# Mutating a minibinder against an Acidimicrobiales protein

The target was a pyridoxamine 5'-phosphate oxidase N-terminal domain-containing protein from Acidimicrobiales.

Target sequence: MFVIPIPESHVALVSKPHGCIISTTTPSGLIQSTAMWFLYDDGKIKFSLIGHRKKFRNLEANPACTFFLMNPTNMSNVIEVRGTASIEPDADRAFVTKVRAQYGADGPPSDGPDDHRYIVTIDPARINTIPR

Starting binder sequence: DDDDEIELDVDEDAFADELAEYKEIVSGLGLDPDDPILISALLARIVAPRLYGKGIPPGSVTVNYRPK

Predicted starting complex, target first:
């Protein structure tokens, strides 16, 4: 299977602690867009979700997922990744702790005992960049 | 905390001037400014920074956009 990589021109952008926008769709056709922390890890865009969140439930019903990042100090430097979400457990919260560290937040999240963390990875179908 | 989620129902007319500016930037370089996924993402990009500086944690602001 062929994987679409993040273009080299935009690796620096996705490697910095900039907030991104993650978009999912509800069953009724509503688009829900959330400004979130993410991590560029193992060549892929990944983010952390708690399993009872609406965004997680949206992805369970429809895995179509869009990542959008406009460089906050150069708005002509943009990447959009459209693809599908793959989801795996973050049982020891090692991934979410790594995301938090990238954004300057020390230690694990203040999750409750029933909060289950997951690693969501976008498998790209299309990547758009500005500039090309 | 991470559990606090603010959902905002946003019509593209509510931020029409700001949205038009962002659409001009992205469309000049090849993105479709009428794509509802892109519109929703741009609206979130406009709204979220206004709230995060008030002690609201990242991931807590969601824009709800219904395509026309």
């Amino acid at each position: 299977m062929f994987v679409i990589p993040i273009p080299e021109s935009h690796v620096a952008l996705v490697s910095k602690p900039h907030g991104c926008i993650i978009s999912t769709t509800t069953p009724s056709g509503l688009i829900q867009s959330t400004a979130m922390w993410f991590l560029y890890d193992d060549g892929k865009i990944k983010f952390s979700l708690i399993g009872h969140r609406k965004k997680f439930r949206n992805l369970e019903a429809n895995p179509a997922c869009t990542f959008f990042l406009m460089n906050p100090t150069n708005m002509s430097n943009v990447i959009e990744v459209r693809g599908t979400a793959s989801i795996e457990p973050d049982a020891d919260r090692a991934f979410v702790t790594k995301v938090r560290a990238q954004y300057g937040a020390d230690g694990p999240p203040s999750d409750g005992p029933d909060d289950h963390r997951y690693i969501v990875t976008i498998d790209p179908a299309r990547i758009n960049t500005i500039p090309r | 905390d991470d559990d606090d989620e603010i959902e905002l129902d946003v019509d593209e007319d509510a931020f029409a001037d700001e949205l038009a500016e962002y659409k001009e930037i992205v469309s000049g370089l090849g993105l479709d400014p009428d794509d509802p996924i892109l519109i929703s993402a741009l609206l979130a990009r406009i709204v979220a920074p206004r709230l995060y500086g008030k002690g609201i944690p990242p991931g807590s602001v969601t824009v709800n956009y219904r395509p026309k």

Nothing here was measured: the structures and the effects on binding are all computational predictions.

## The paired strand and the second helix

Round 1 made G59K/T62I in the binder. G59, in a loop, had shared a backbone hydrogen bond with target A35, while T62, on the second strand, lay against target Q32 and hydrogen-bonded to T34. The variant was predicted to bind about as well as its parent, the starting design, which stayed in place. K59 only grazed target T34 and A35, and I62 rested on Q32 and K54. Isoleucine has no hydroxyl to offer, but its packing may have made up for the lost hydrogen bonds.

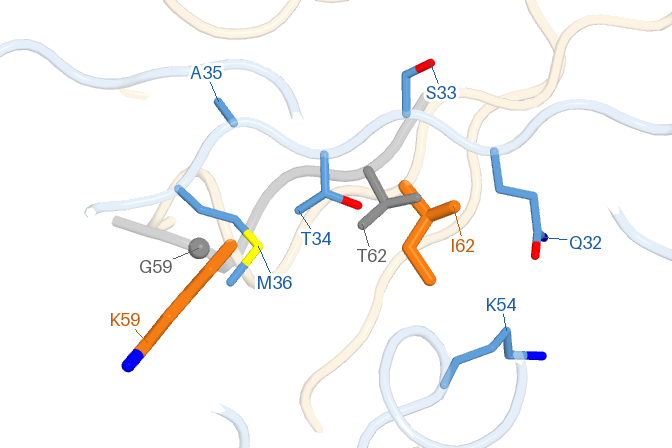
G59K/T62I, with old side chains in gray, new ones in orange, and target Q32, T34, A35, K54 and their neighbors in blue. These views use one predicted model apiece and draw its polar contacts as dashes; the text counts only contacts that most of the models share.

Round 2 tried A41K/R66P. Binder A41, on the second helix, had sat against target I21 and F68, and R66 had leaned on target L30 and hydrogen-bonded to the S28 backbone. The predicted hold on the target was far looser, and the binder could not be placed reliably. A long, charged lysine probably fits badly against that hydrophobic patch, although proline could also have distorted the end of the strand.

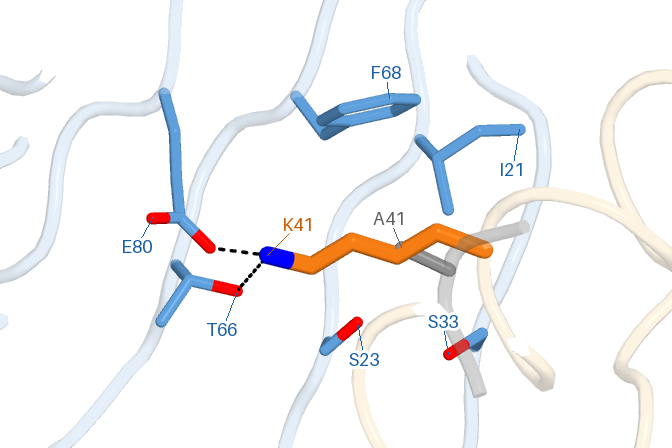
A41K, shown with target I21, S33, T66 and F68.

In round 3, E7V/L38F replaced a glutamate that formed a salt bridge with target K54 and a leucine that touched target F68. The prediction was a probable wash, and the parent was retained. V7 made no lasting contact, and F38 lay against target E80 instead. The salt bridge therefore seemed dispensable, unless the phenylalanine masked its loss.

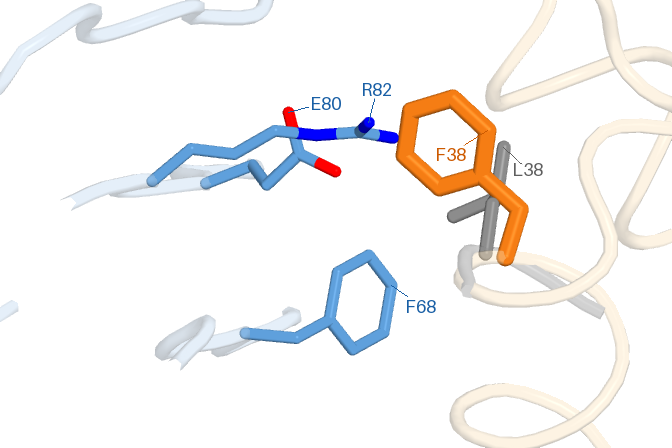
L38F beside target F68, E80 and R82.

Round 4 put A44G/A48G into the second helix, where A44 had nestled against target I21 and S33 and A48 had just brushed A35. The variant performed worse than the parent in the predictions. G44 scarcely reached target I21, although binder R45 now leaned on it, and G48 remained marginal. Losing the methyl at 44 probably loosened the fit, and two glycines would also be expected to destabilize the helix.

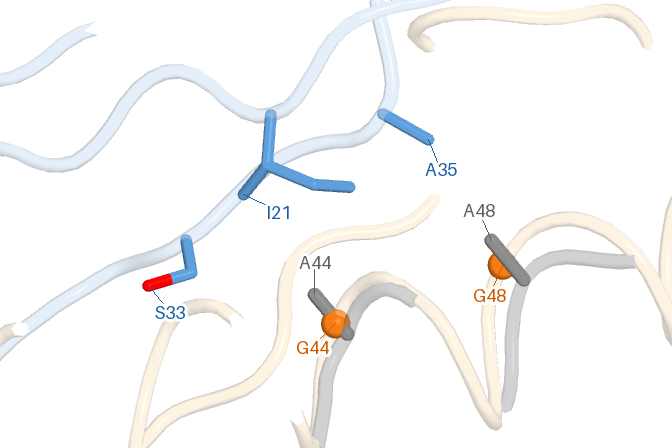
A44G/A48G opposite target I21, S33 and A35.

Round 5 combined V61N/P67V. Binder V61 had skimmed target S33, T34 and A35, and P67 had rested on target I31. The result was predicted to be a poorer binder than the parent. N61 stayed just as peripheral, V67 hardly met target I31, and binder V26 lost target I130. The proline ring may fit I31 better, and asparagine favors a strand less than valine does, so either mutation could have been responsible.

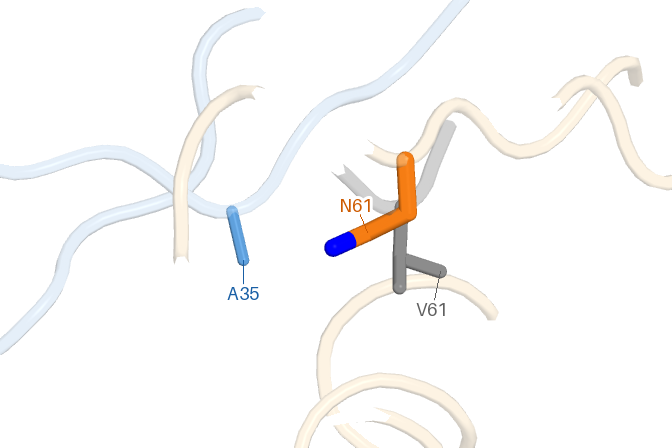
V61N near target A35.

## The loops and the helical face

Round 6 introduced L31F/G59E. Binder L31, in the loop between the helices, had contacted target N128 and I130, and G59 had its backbone bond to target A35. The modelled hold became tighter, and this variant became the parent. F31 kept the leucine's partners and extended to target E80 and T129, while binder V26 picked up V78. E59 gave up the backbone bond and only grazed target T34 and A35. The larger ring, covering more surface, looked the likelier source of the gain, though this round alone could not show that.

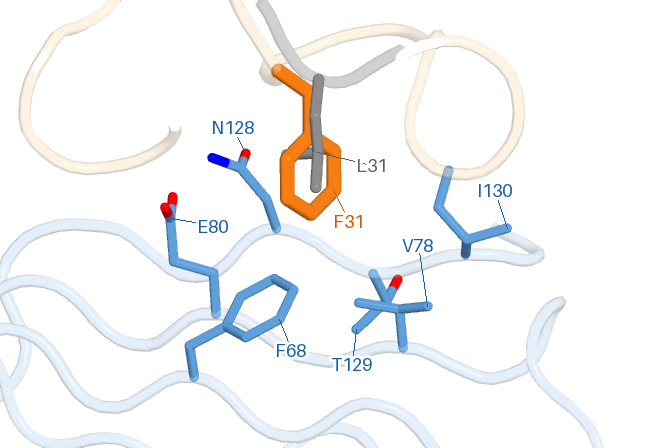
L31F among target V78, E80, N128, T129 and I130.

Round 7 made Y65H/P67F at two binder positions that met target I31, Y65 through a backbone hydrogen bond and P67 through packing. The prediction was a large impairment. H65 kept the bond and F67 still touched I31, so the local contacts did not explain the drop. Farther off, binder V26 lost target V78 and binder F31 lost T129, perhaps reflecting a subtly altered fit.

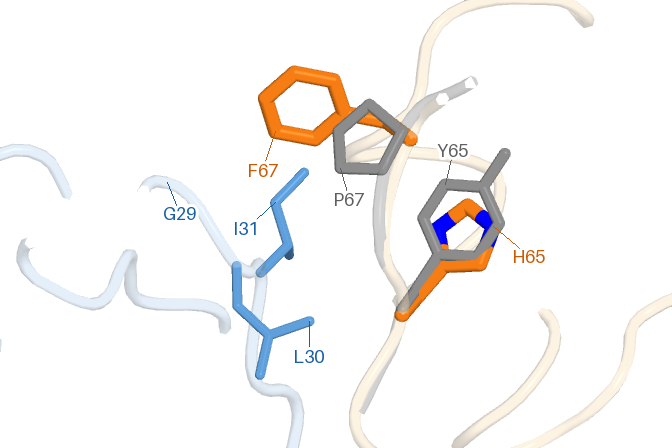
Y65H/P67F beside target G29, L30 and I31.

Round 8 placed L29I/D35L in the loop between the helices. In the parent, L29 lay against target R132 and D35 formed a salt bridge with target R82. Against the target, the variant was computed to perform far worse. The binder shifted, leaving I29 only glancing contact with target S76 and I130, and L35 without a steady partner. Binder D34 took over the bridge to R82 but came close to the like charge of target E80. Both the relocated charge and the altered branching at 29 could have contributed.

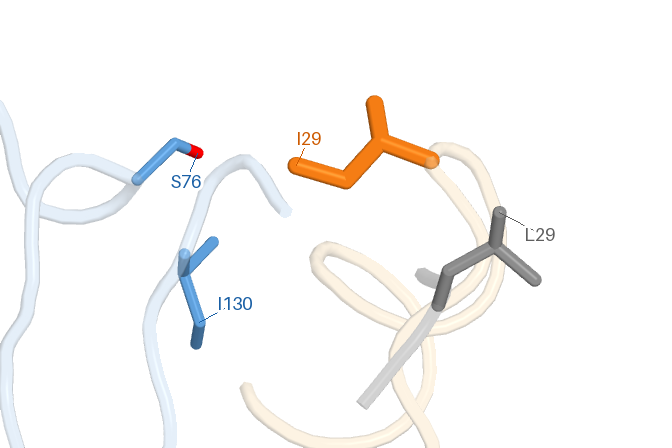
L29I with target S76 and I130, the old binder superimposed on the new pose.

Round 9 paired I25T/L38F. Binder I25, on the first helix, had touched target M75, and L38 had touched F68. The models made this a likely poorer binder than the parent. T25 barely reached target M75, while F38 this time stayed on F68. Since L38F had been tolerated in round 3, suspicion fell on the smaller, polar threonine facing a methionine, although both the parent and the accompanying mutation differed.

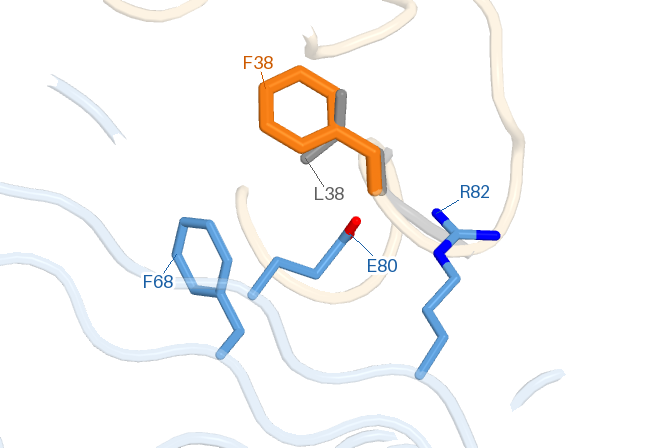
L38F with target F68, E80 and R82.

In round 10, I37Y/A41V changed two residues of the second helix. I37 had fitted against target T66 and R82, and A41 against F68. The predicted grip was much looser. Y37 now lay on target I31 and hydrogen-bonded to T25, and V41 touched I21 as well as F68. However, binder L38 lost target F68 and binder A44 lost S33. The added bulk probably kept the helix from seating closely, at a cost the new contacts did not repay.

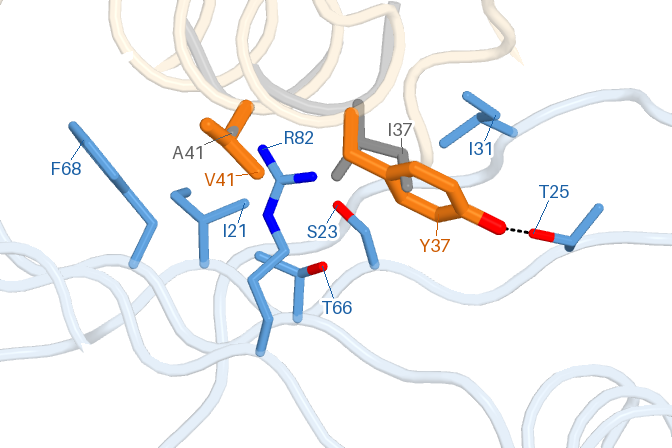
I37Y/A41V facing target I21, T25, I31, T66, F68 and R82.

Round 11 tried E5R/V61A. Binder E5 had only brushed target T34, and V61 had brushed S33 and T34. This was computed to be a probable wash, so the round 6 design remained the parent. R5 found no steady partner, and A61 kept the same faint contacts. Neither side chain appeared to carry much of the interface.

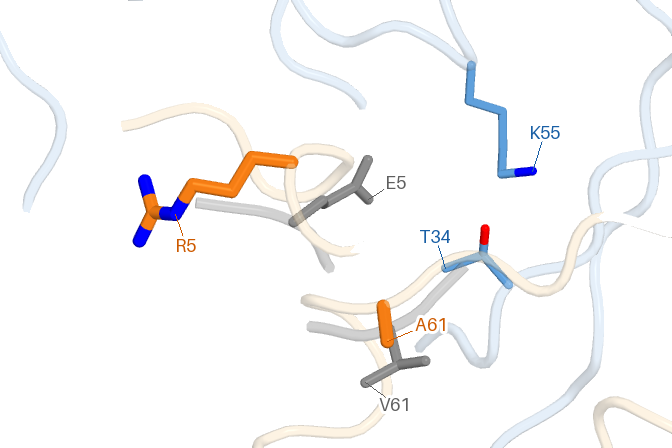
E5R/V61A near target T34 and K55.

Round 12 made F31L/R45A. Binder F31 had spanned target E80, N128, T129 and I130, whereas R45 had lightly touched I21, M70, P72 and M75. The variant fared worse than the parent in the predictions. L31 reached only target N128 and I130, binder V26 lost V78, and A45 just grazed I21. This reversal of the contacts gained in round 6 supported a role for the aromatic ring, although R45A may have shared in the loss.

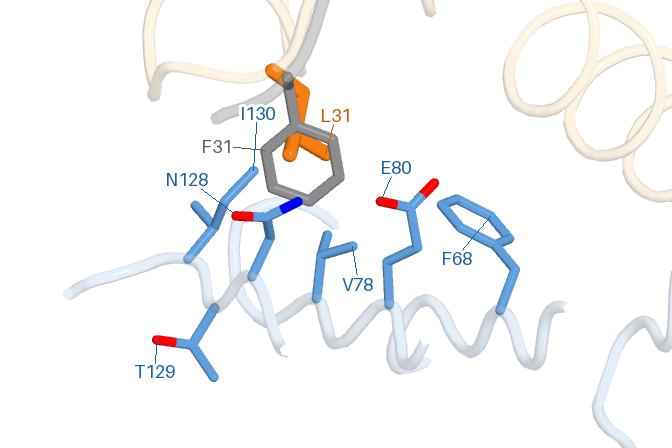
F31L among target V78, E80, N128, T129 and I130.

## Around the target's strand and the rim of the interface

Round 13 tested S40G/E59A. Binder S40 had lain on target I31 and hydrogen-bonded to S33, and E59 had skimmed T34 and A35. Predicted binding was on par with the parent, and neither mutation was kept. G40 bonded to target S33 through its backbone, A59 stayed peripheral, and binder V61 gained a backbone bond to target A35. These main-chain bonds may have offset the missing hydroxyl.

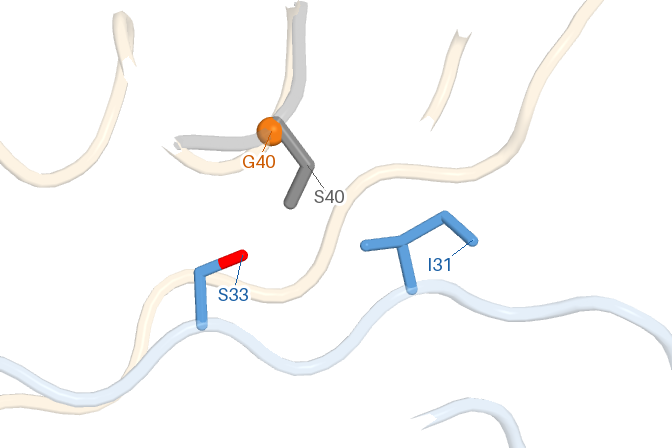
S40G beside target I31 and S33.

Round 14 made P49R/Y52N in the second helix. Neither residue had a steady target contact in the parent, although Y52 had met target A35 in the starting design. The computed hold tightened, and the variant became the new parent. R49 and N52 made no lasting contact either, but binder F31 gained packing with target V78, R45 with M70, and P58 with A35. The effect was presumably indirect. Replacing a proline may have let the helix settle better, but the two mutations were never separated.

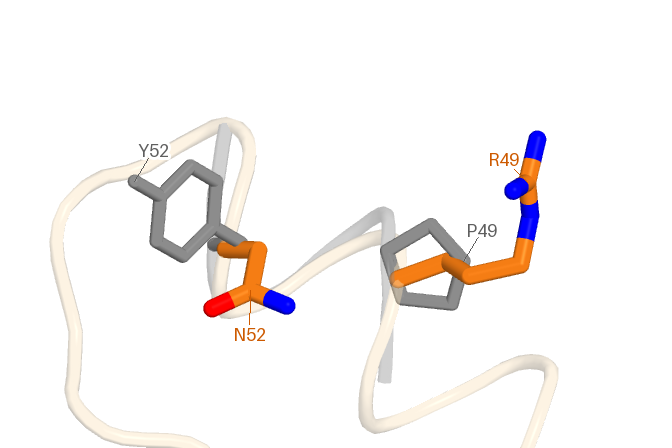
P49R/Y52N, with no target residue near enough to be drawn.

Round 15 combined E7A/E59P. Binder E7 still had its salt bridge to target K54, and E59 lightly touched T34 and A35. The prediction was a probable impairment. A7 lost the bridge, and P59 only brushed target A35. Losing that bridge had been tolerated in round 3, as had lysine, glutamate and alanine at 59 in other rounds, so proline's restriction of the loop backbone was the likelier cause.

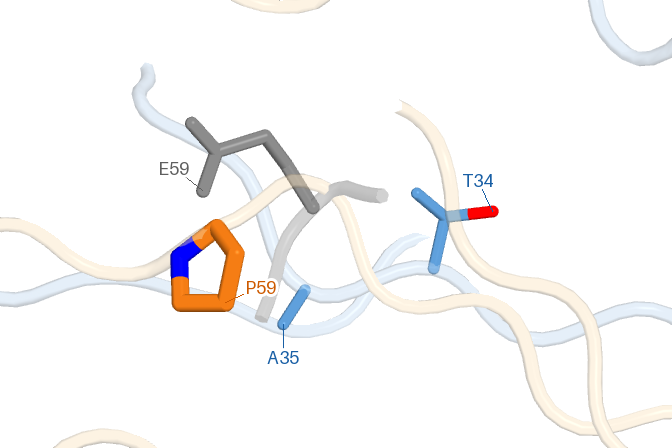
E59P next to target T34 and A35.

Round 16 tried D3V/R66Y. Binder D3 had barely met target R53, while R66 lay on L30 and bonded to the S28 backbone. The variant was predicted to perform on par with the parent and was not carried forward. V3 made a backbone hydrogen bond to target R53, and Y66 kept the L30 contact without the bond to S28. A large side chain covering L30 may be enough at 66, unless the new bond compensated.

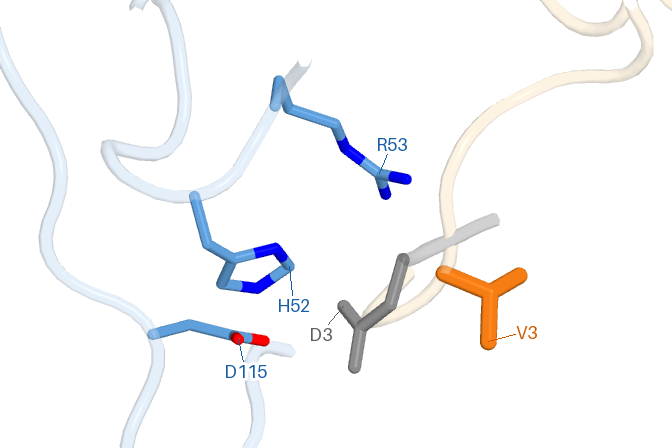
D3V near target H52, R53 and D115.

Round 17 made A44Y/V63H. Binder A44 had sat against target I21 and S33, and V63 had paired its backbone with that of S33. This was predicted to be a far poorer binder than the parent. Y44 spread over target I21, S33, T34 and A35 and hydrogen-bonded to the A35 backbone, while H63 kept the pairing and also pressed on S33. Meanwhile binder P58 lost target A35, and binder T62 lost its bond to T34. Two larger side chains converging on S33 probably crowded the place where helix and strand meet the target.

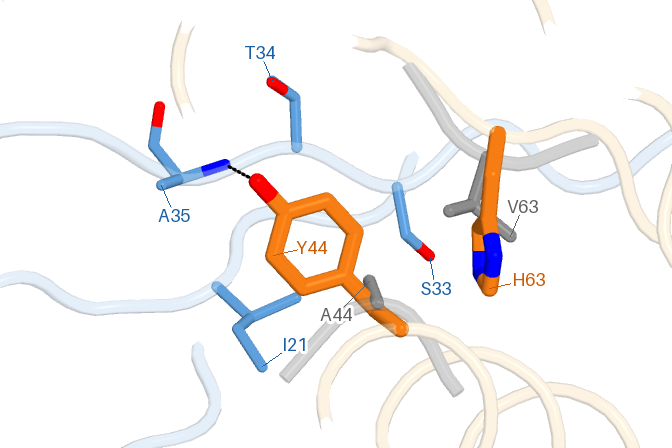
A44Y/V63H against target I21, S33, T34 and A35.

## What the target wants from a binder

The best design was the one from round 14, carrying L31F/P49R/Y52N/G59E. It was predicted to bind far better than the starting design, and its interface was modelled with confidence.

Its sequence: DDDDEIELDVDEDAFADELAEYKEIVSGLGFDPDDPILISALLARIVARRLNGKGIPPESVTVNYRPK

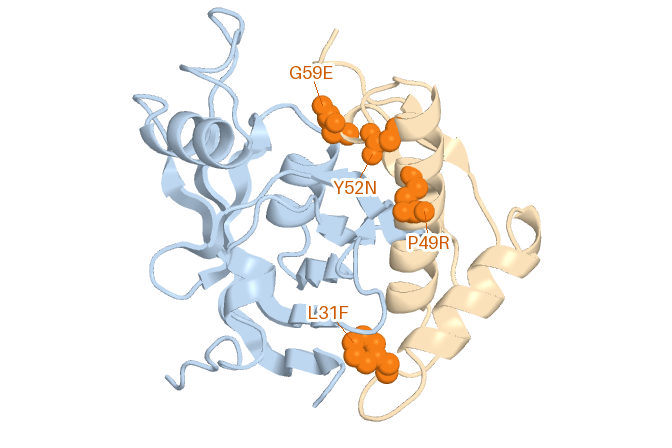
The whole complex, with the target in pale blue, the binder in pale orange and the side chains of L31F/P49R/Y52N/G59E as orange spheres.

The predictions favored a binder that pairs a strand with the target and seats a helix closely beside it. On the strand, binder V63 and Y65 supplied backbone bonds to target S33 and I31, polar T62 and N64 bonded to target T34 and Q32, and P67 just beyond covered target I31. On the helix, the preference was for alanine at binder 41 and 44, facing target F68, I21 and S33, with hydrophobic I37, L38 and L42 alongside.

Around that core, the models favored an aromatic ring at binder 31 for the target surface from V78 and E80 to I130. They also favored keeping hydrophobic I25 against target M75, L29 against target R132 and acidic D35 opposite target R82. Arginine and asparagine at binder 49 and 52 were preferred together to proline and tyrosine, apparently for indirect reasons, while positions 3, 5 and 7 looked permissive.

The predictions argued against added bulk or charge on the closely seated helix face at binder 37, 41 and 44, paired glycines at 44 and 48, proline at 59, and replacement of P67. Because every round changed two residues, each single-position preference remains an inference.